Researcher: The target is a thioredoxin from the TACK group of archaea, one of a family of small redox proteins. I have its sequence and that of a 124-residue nanobody, with residues numbered sequentially along each chain and no antibody scheme applied.

Target: MNPDEVGELVRNRDYVVLDCWAPWCAPCHVLGAMLRDLAPKYPEITFARINVQRYPEFQERMEIFGLPTLLAWRKGKLVLRMPGVPDWRTLRSTLDDLVTGE

Starting nanobody: QVQLVESGGSLVQPGGSLRLSCAASGRTSSIYLMGWFRQAPGKEREFVAAIFWSDDSTNYADSAKGRFTLSRDNTKNTVYLQMNSLKPDDTAVYYCAALLPNPRGGPGVDDMYWGQGTQVTVSS

Structure prediction before any mutation:
């Protein structure tokens, strides 16, 4: 996806989870595979990916200092910034919390 | 530092099986994830499988699901990749990888350790 498409999803969807990655980032591919396996269990969530190597201005604007970084929005509001590869339990609880809200 | 030594790469016919192993040595107490990546000529290095040290949970790329099984030896810092039903598209150098926490930054390139790679060739 490009940054404009990300912006449109964030404005138009209740829950957006964005996987920020780069081709050189080996741990990014681990997180990508985990999210692909979990996505069917969260039909409420729009899952998307952005190659920040292609969009360095987006990486800078969103203050993405390490990869991978998972960003999440609830109703257009950024509510999560999680760098690194979480274990499976942590990832599940994070997505559960996103859709249950606070 | 962590050193990774792969073994088990070979030439096999389509439909065959191979078992790759990777032994970790050095500062292994900080490893929280080990896994396998592969790189075919002219292609990007791609994720194959990973196992988390905390609970032995595993994760597989779509290309590996149902055919490859990742396991570890609890008495050693060794992981195994059992590859069944091999196809010509599986031909690649397979790299073992270990991920260690980086306290000064998020997980990234300088936290990932790599082996030298082992060649797997699937050809009739």
């Amino acid at each position: 996806m490009n940054p404009d498409e990300v912006g449109e999803l964030v404005r138009n969807r209740d829950y957006v989870v964005l996987d920020c990655w780069a081709p050189w980032c080996a741990p990014c591919h681990v997180l990508g595979a985990m999210l692909r396996d979990l996505a069917p269990k969260y039909p409420e969530i729009t899952f998307a990916r952005i190659n920040v190597q292609r969009y360095p201005e987006f990486q800078e604007r969103m203050e993405i200092f390490g990869l991978p970084t998972l960003l999440a929005w609830r109703k257009g509001k950024l509510v999560l910034r999680m760098p690194g590869v979480p274990d499976w339990r942590t990832l599940r609880s994070t997505l559960d919390d996103l859709v249950t809200g606070e | 530092q962590v050193q990774l030594v792969e073994s088990g790469g070979s030439l096999v016919q389509p439909g065959g099986s191979l078992r790759l192993s990777c032994a970790a040595s050095g500062r292994t107490s900080s490893i929280y994830l080990m896994g396998w990546f592969r790189q075919a000529p002219g292609k990007e290095r791609e994720f194959v499988a990973a196992i988390f040290w905390s609970d032995d949970s595993t994760n597989y790329a779509d290309s590996a699901k149902g055919r490859f099984t990742l396991s570890r030896d609890n008495t050693k810092n060794t992981v195994y990749l059992q590859m069944n039903s091999l196809k010509p598209d599986d031909t690649a150098v397979y790299y073992c990888a270990a991920l260690l926490p980086n306290p000064r930054g998020g997980p990234g390139v300088d936290d990932m350790y790599w082996g030298q790679g082992t060649q797997v060739t699937v050809s009739s």

Where is the site?

Modeller: It spans the target's helical residues A26, P27, H29, V30, A33, M34, R36, D37 and W88, the strand residue P83, and a loop of G84, V85, P86 and D87. Much of it is nonpolar. Every structure and outcome we discuss is a computed prediction, with no measurement behind it. Each mutant is compared with its parent, the best design up to that point.

Researcher: What does L99K do, in the nanobody's CDR3?

Modeller: Predicted affinity falls. Neither the starting design nor this mutant settles into a reliable pose, so contacts cannot explain the difference. L99 stays.

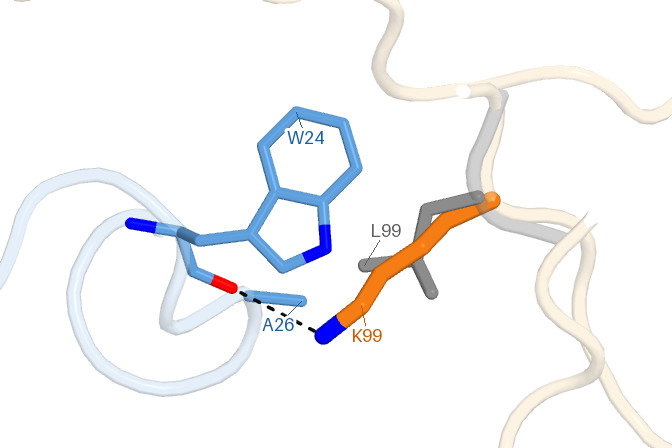
L99K near target W24 and A26, with the old binder laid onto the new pose; in close-ups the old side chain is gray, the new one orange and target residues blue. These views use one predicted model apiece and draw its polar contacts as dashes; some don't hold up in repeat predictions, and the text doesn't count them.

Researcher: And A50S, in CDR2?

Modeller: The modelled interface improves, and this mutant becomes the parent. A credible pose now emerges, with S50 just grazing target V30. Serine adds a hydroxyl to a small side chain, but so faint a contact does not explain the gain.

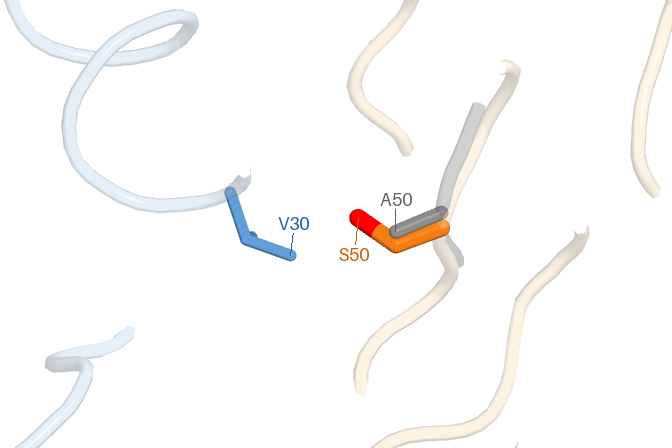
A50S beside target V30.

Researcher: What about S50G together with F52I, both in CDR2?

Modeller: That pair is far inferior by the score. In the parent, the nanobody's F52 lies against target M34, V85, P86 and D87, while S50 brushes V30. The mutant cannot be placed with confidence. Isoleucine lacks the flat ring and glycine loosens the backbone, so either could be responsible.

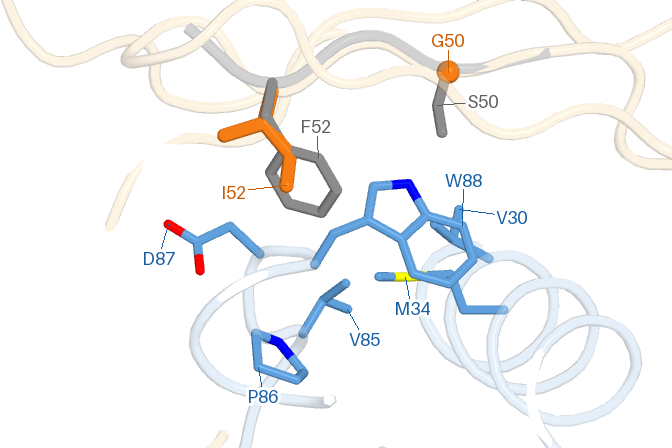
F52I and S50G laid onto the parent's pose, with target V30, M34 and V85 to W88.

Researcher: How do Y32K in CDR1 and S54W in CDR2 fare together?

Modeller: Predicted affinity falls. K32 makes a hydrogen bond to the backbone of target V85, which Y32 only skims. However, W54 gives up the serine's hydrogen bond to target D87 for a glancing contact, and a backbone bond between the nanobody's G108 and target L67 disappears. The losses may outweigh the new bond, though the two substitutions cannot be judged separately.

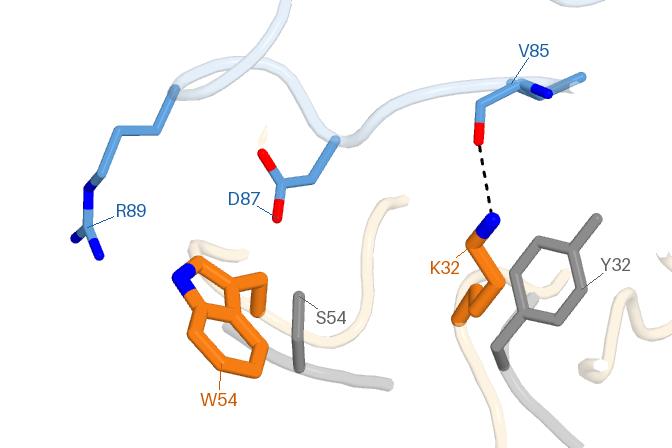
S54W and Y32K with target V85, D87 and R89.

Researcher: What happens with F52Y and S57T in CDR2?

Modeller: The modelled interface deteriorates sharply. The parent has F52 against target M34 and the V85 to D87 stretch, and S57 against target W88, whereas the mutant has no dependable pose. Each substitution adds only a small group, a hydroxyl or a methyl, which suggests a close fit around at least one of them.

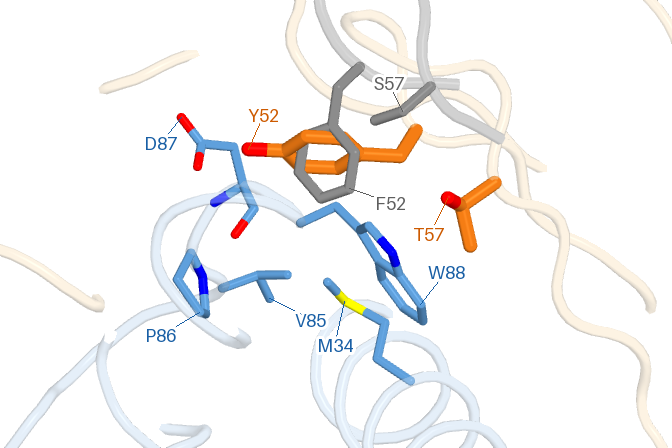
F52Y and S57T with target M34 and V85 to W88.

Researcher: And F52V with M112E in CDR3?

Modeller: This mutant is inferior by the score, and its position on the target is uncertain. Valine has much less surface than F52 to offer target M34 and the loop. Glutamate puts a charge where M112 rests on target A26 and P27, neither of which can balance it. Both are plausible costs.

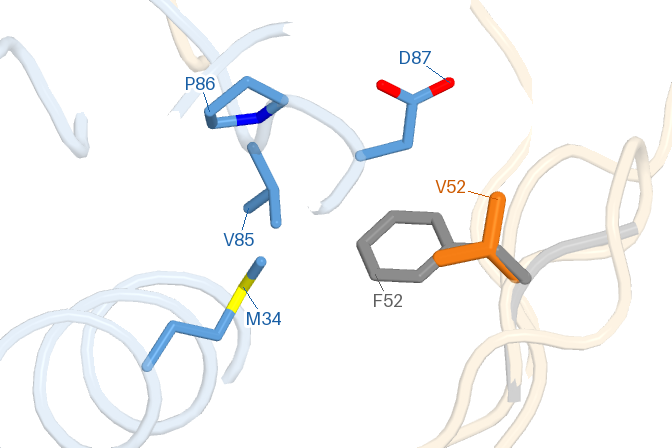
F52V laid onto the parent's pose, with target M34, V85, P86 and D87.

Researcher: What does F52L do alone?

Modeller: Predicted affinity falls steeply. The parent's contacts with target M34, V85, P86 and D87 give way to an unreliable pose. Leucine is also hydrophobic, so I infer that this spot needs the ring's size and flat shape as well.

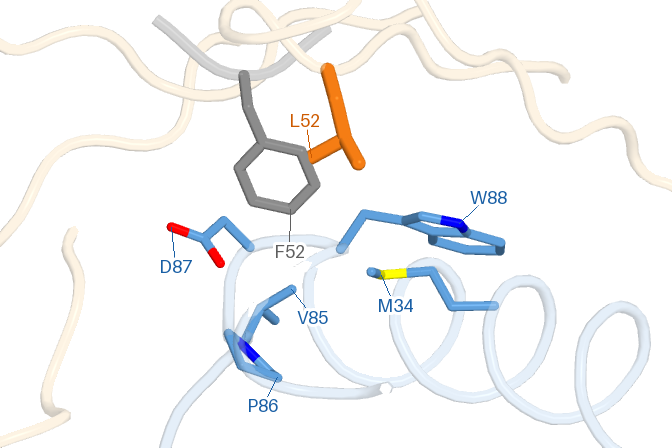
F52L with target M34 and V85 to W88.

Researcher: How about L99M in CDR3?

Modeller: By the score it is far inferior. In the parent, the nanobody's L99 nestles against target P27 and V85, but with methionine no convincing pose remains. A compact, branched side chain may fill that nonpolar space better than a longer, flexible one.

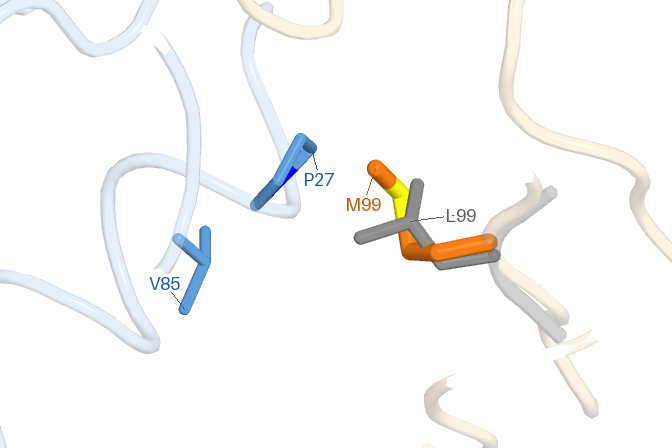
L99M with target P27 and V85.

Researcher: What comes of Y32W plus F52T?

Modeller: The modelled interface deteriorates greatly, leaving no trustworthy pose. Y32 has only a light touch on target V85 to lose, while threonine replaces the broad F52 contact with a small polar group. Given F52L, I suspect position 52, but this pair says little about tryptophan at 32.

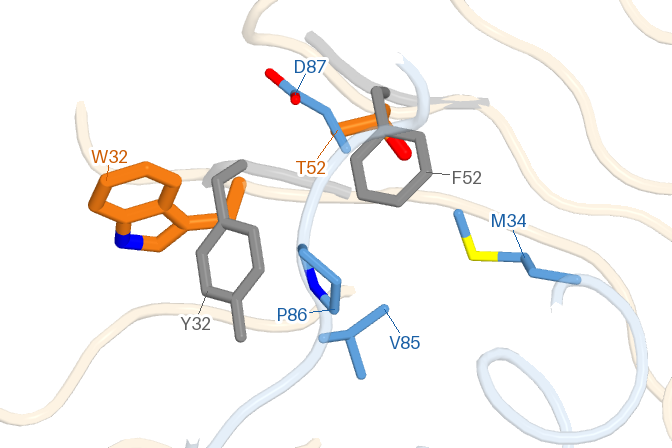
F52T and Y32W laid onto the parent's pose, with target M34, V85, P86 and D87.

Researcher: And F52Y by itself?

Modeller: Predicted affinity drops a long way, and the pose is again uncertain. This substitution is therefore enough to cause a large loss without S57T. Tyrosine keeps the ring, so its hydroxyl may be crowded or lack a partner near target M34 and the loop.

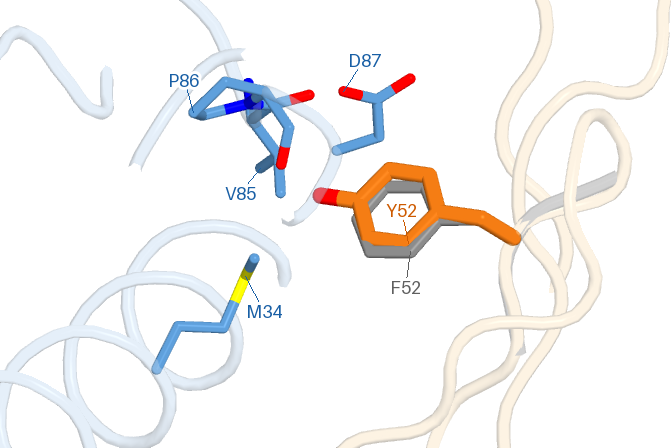
F52Y laid onto the parent's pose, with target M34, V85, P86 and D87.

Researcher: What about F52A?

Modeller: It is much inferior by the score and has no well-defined pose. A lone methyl group cannot span target M34, V85, P86 and D87 as the ring does, so it presumably leaves a gap.

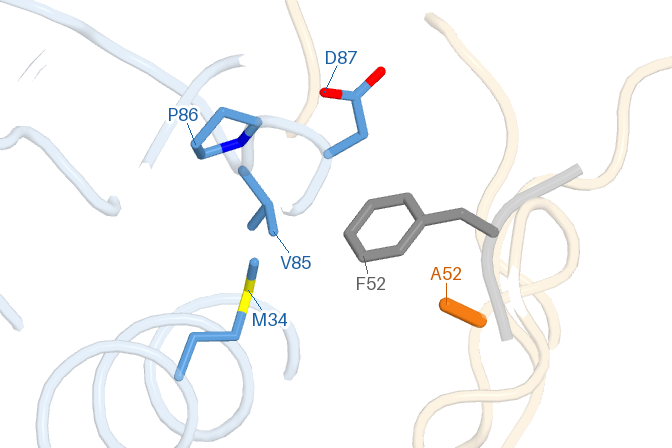
F52A with target M34, V85, P86 and D87.

Researcher: What does D110Q do, in CDR3?

Modeller: Predicted affinity rises sharply, making this the new parent. D110 hardly reaches target G84, whereas Q110 lies along G84 and V85 and hydrogen bonds to the V85 backbone. Glutamine is longer, neutral and able to donate a hydrogen bond, which probably suits an exposed backbone better than a short acid does.

The nanobody's Y32 also gains bonds to the backbone of target V85 and D87. The gain comes despite the loss of two bonds, from S54 to target D87 and from G108 to target L67.

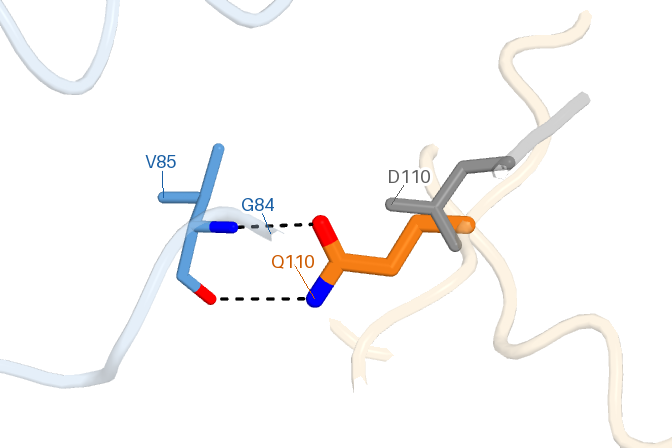
D110Q with target G84 and V85.

Researcher: How does Y32W fare alongside V109A in CDR3?

Modeller: The modelled interface improves, and both substitutions are carried forward. W32 keeps a hydrogen bond to the backbone of target V85, loses the tyrosine's bond to D87, and rests against P86 and D87 instead of V85. An indole offers both a donor and a broad face, which may suit this loop. Neither valine nor alanine at 109 makes a lasting target contact, but an effect on CDR3 shape is possible, so the credit stays with the pair.

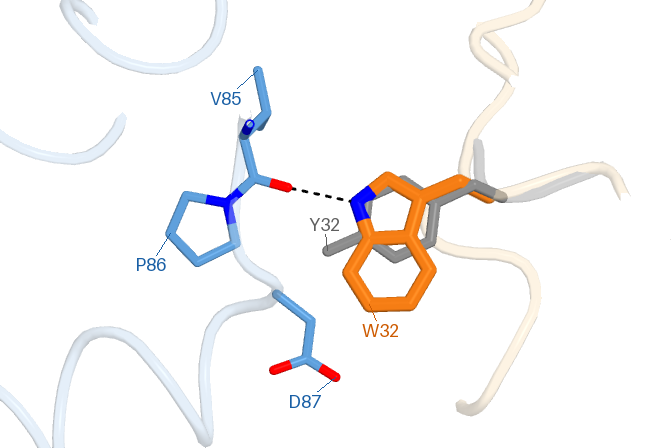
Y32W with target V85, P86 and D87.

Researcher: And G108K, also in CDR3?

Modeller: The mutant is inferior by the score. G108 only brushes target P83 and G84, and K108 makes fuller contact with P83, but the nanobody's Q110 no longer lies against target V85. Replacing the flexible glycine may shift CDR3 and trade a more useful contact for a lesser one.

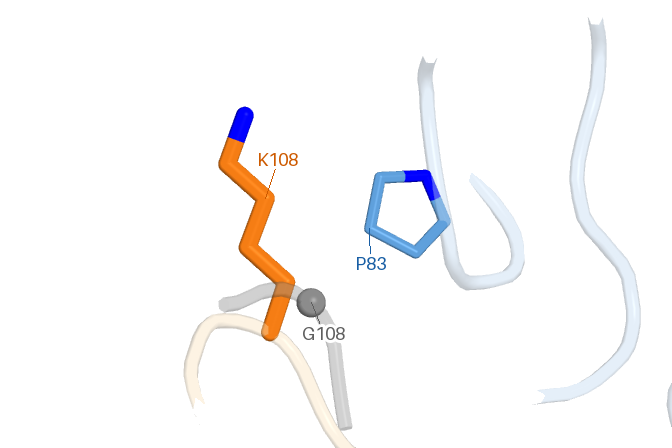
G108K with target P83.

Researcher: What happens with F52W?

Modeller: Predicted affinity falls heavily. W52 touches the same target residues as F52 does in this parent: M34, V85, P86, D87 and W88. The nanobody even gains contacts, with S57 against target W88 and N59 hydrogen bonded to D37 and W88. Yet W32 loses its bond to the V85 backbone and its contacts with P86 and D87. The larger ring seems to reseat the nanobody at the expense of its hold on the loop.

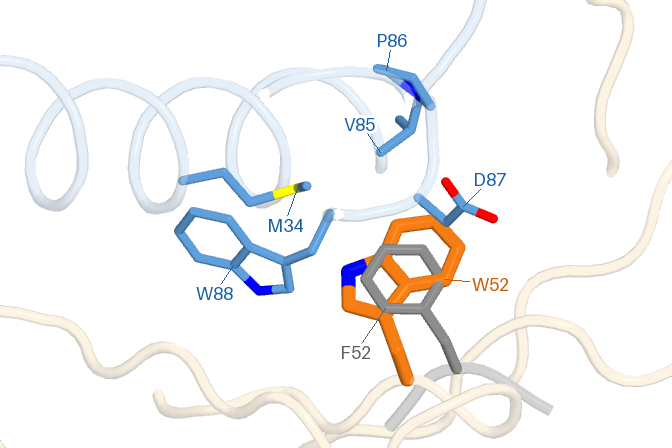
F52W with target M34 and V85 to W88.

Researcher: And F52K?

Modeller: The modelled interface deteriorates severely, and the nanobody can no longer be placed reliably. Lysine might seem a match for target D87, but it puts a flexible, charged chain where the ring meets M34, V85, P86 and W88. That mostly nonpolar setting probably suits it poorly.

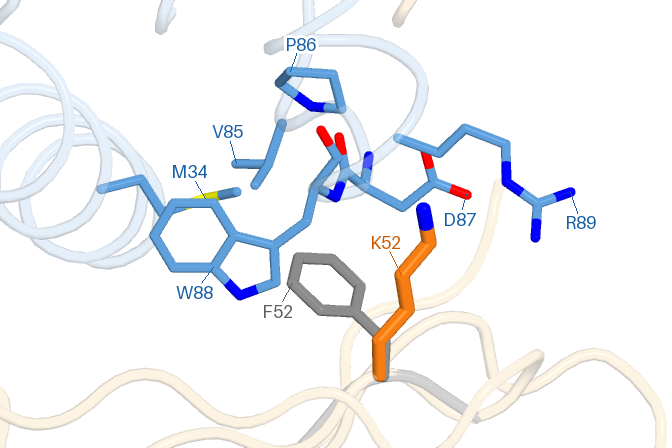
F52K laid onto the parent's pose, with target M34 and V85 to R89.

Researcher: What does Q110S do?

Modeller: It is far inferior by the score. Q110 contacts target G84 and V85 and bonds to the V85 backbone, while S110 keeps no consistent contact. A new contact between the nanobody's N59 and target A33 does not compensate. Serine is neutral and polar too, so reach appears to matter, beyond removing the original charge.

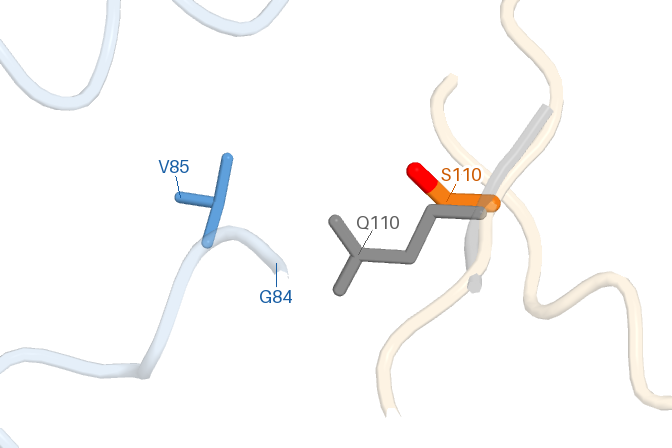
Q110S with target G84 and V85.

Researcher: How about F52L combined with M112L?

Modeller: Predicted affinity falls by a wide margin. The parent has F52 on target M34 and the V85 to W88 stretch, and M112 on target A26 and P27, but the mutant has no secure pose. F52L alone causes a large loss in the earlier parent, so the effect of M112L remains unknown.

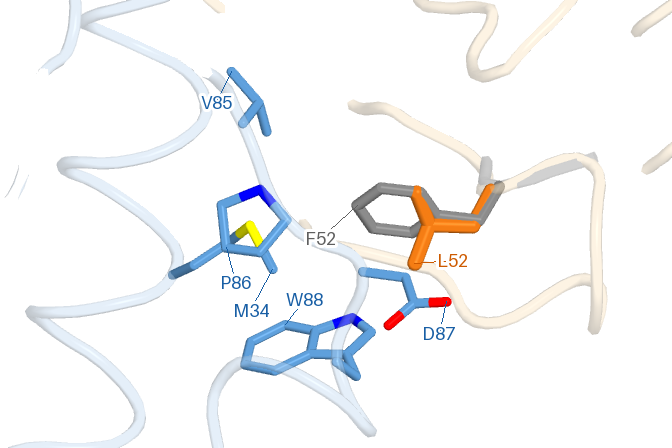
F52L laid onto the parent's pose, with target M34 and V85 to W88.

Researcher: Which design is best overall?

Modeller: The one carrying Y32W, A50S, V109A and D110Q. It is far superior to the start by the score, and its interface is predicted with confidence.

Its sequence: QVQLVESGGSLVQPGGSLRLSCAASGRTSSIWLMGWFRQAPGKEREFVASIFWSDDSTNYADSAKGRFTLSRDNTKNTVYLQMNSLKPDDTAVYYCAALLPNPRGGPGAQDMYWGQGTQVTVSS

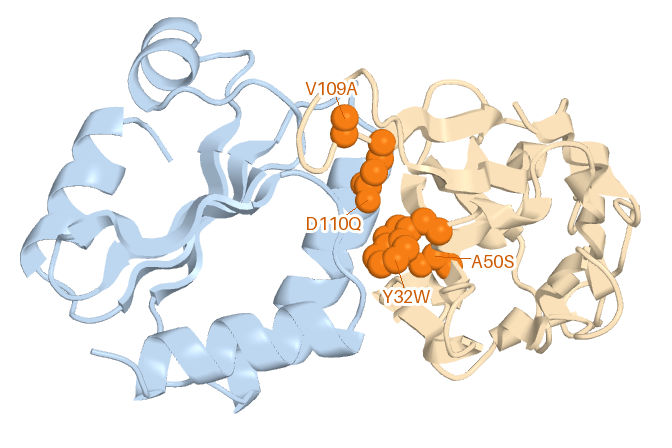
The whole final complex, with the target pale blue, the binder pale orange and the side chains that differ from the start as orange spheres.

Researcher: What does this target want from a binder?

Modeller: The predictions favor nonpolar cover across the site, plus hydrogen bonds to the backbone of the target's loop. Phenylalanine at nanobody position 52 spans target M34 and V85 to W88, and every mutant replacing it is inferior by the score. Position 110 favors a long, neutral amide that reaches the V85 backbone. Tryptophan at 32, retained together with A109, bonds to that backbone too and covers P86 and D87. Serine is preferred to alanine at 50, for unclear reasons.

On the helical side, the nanobody's L99 meets target P27 and V85, and M112 meets A26 and P27. Framework residues F37, F47 and W114 together cover target A26, V30 and A33. The nanobody's T58 bonds through its backbone to target W88, while N59 bonds to the V30 backbone and touches M34 and W88. Its K65 forms a salt bridge with target D37, although its D62 puts a like charge nearby. These framework residues, T58 and N59 are untested by substitution.

The predictions argue against changing the size or polarity of F52, putting lysine or methionine at 99, or using a short side chain at 110. They also disfavor added bulk, such as W52 or K108, that pulls W32 or Q110 away from the target's loop.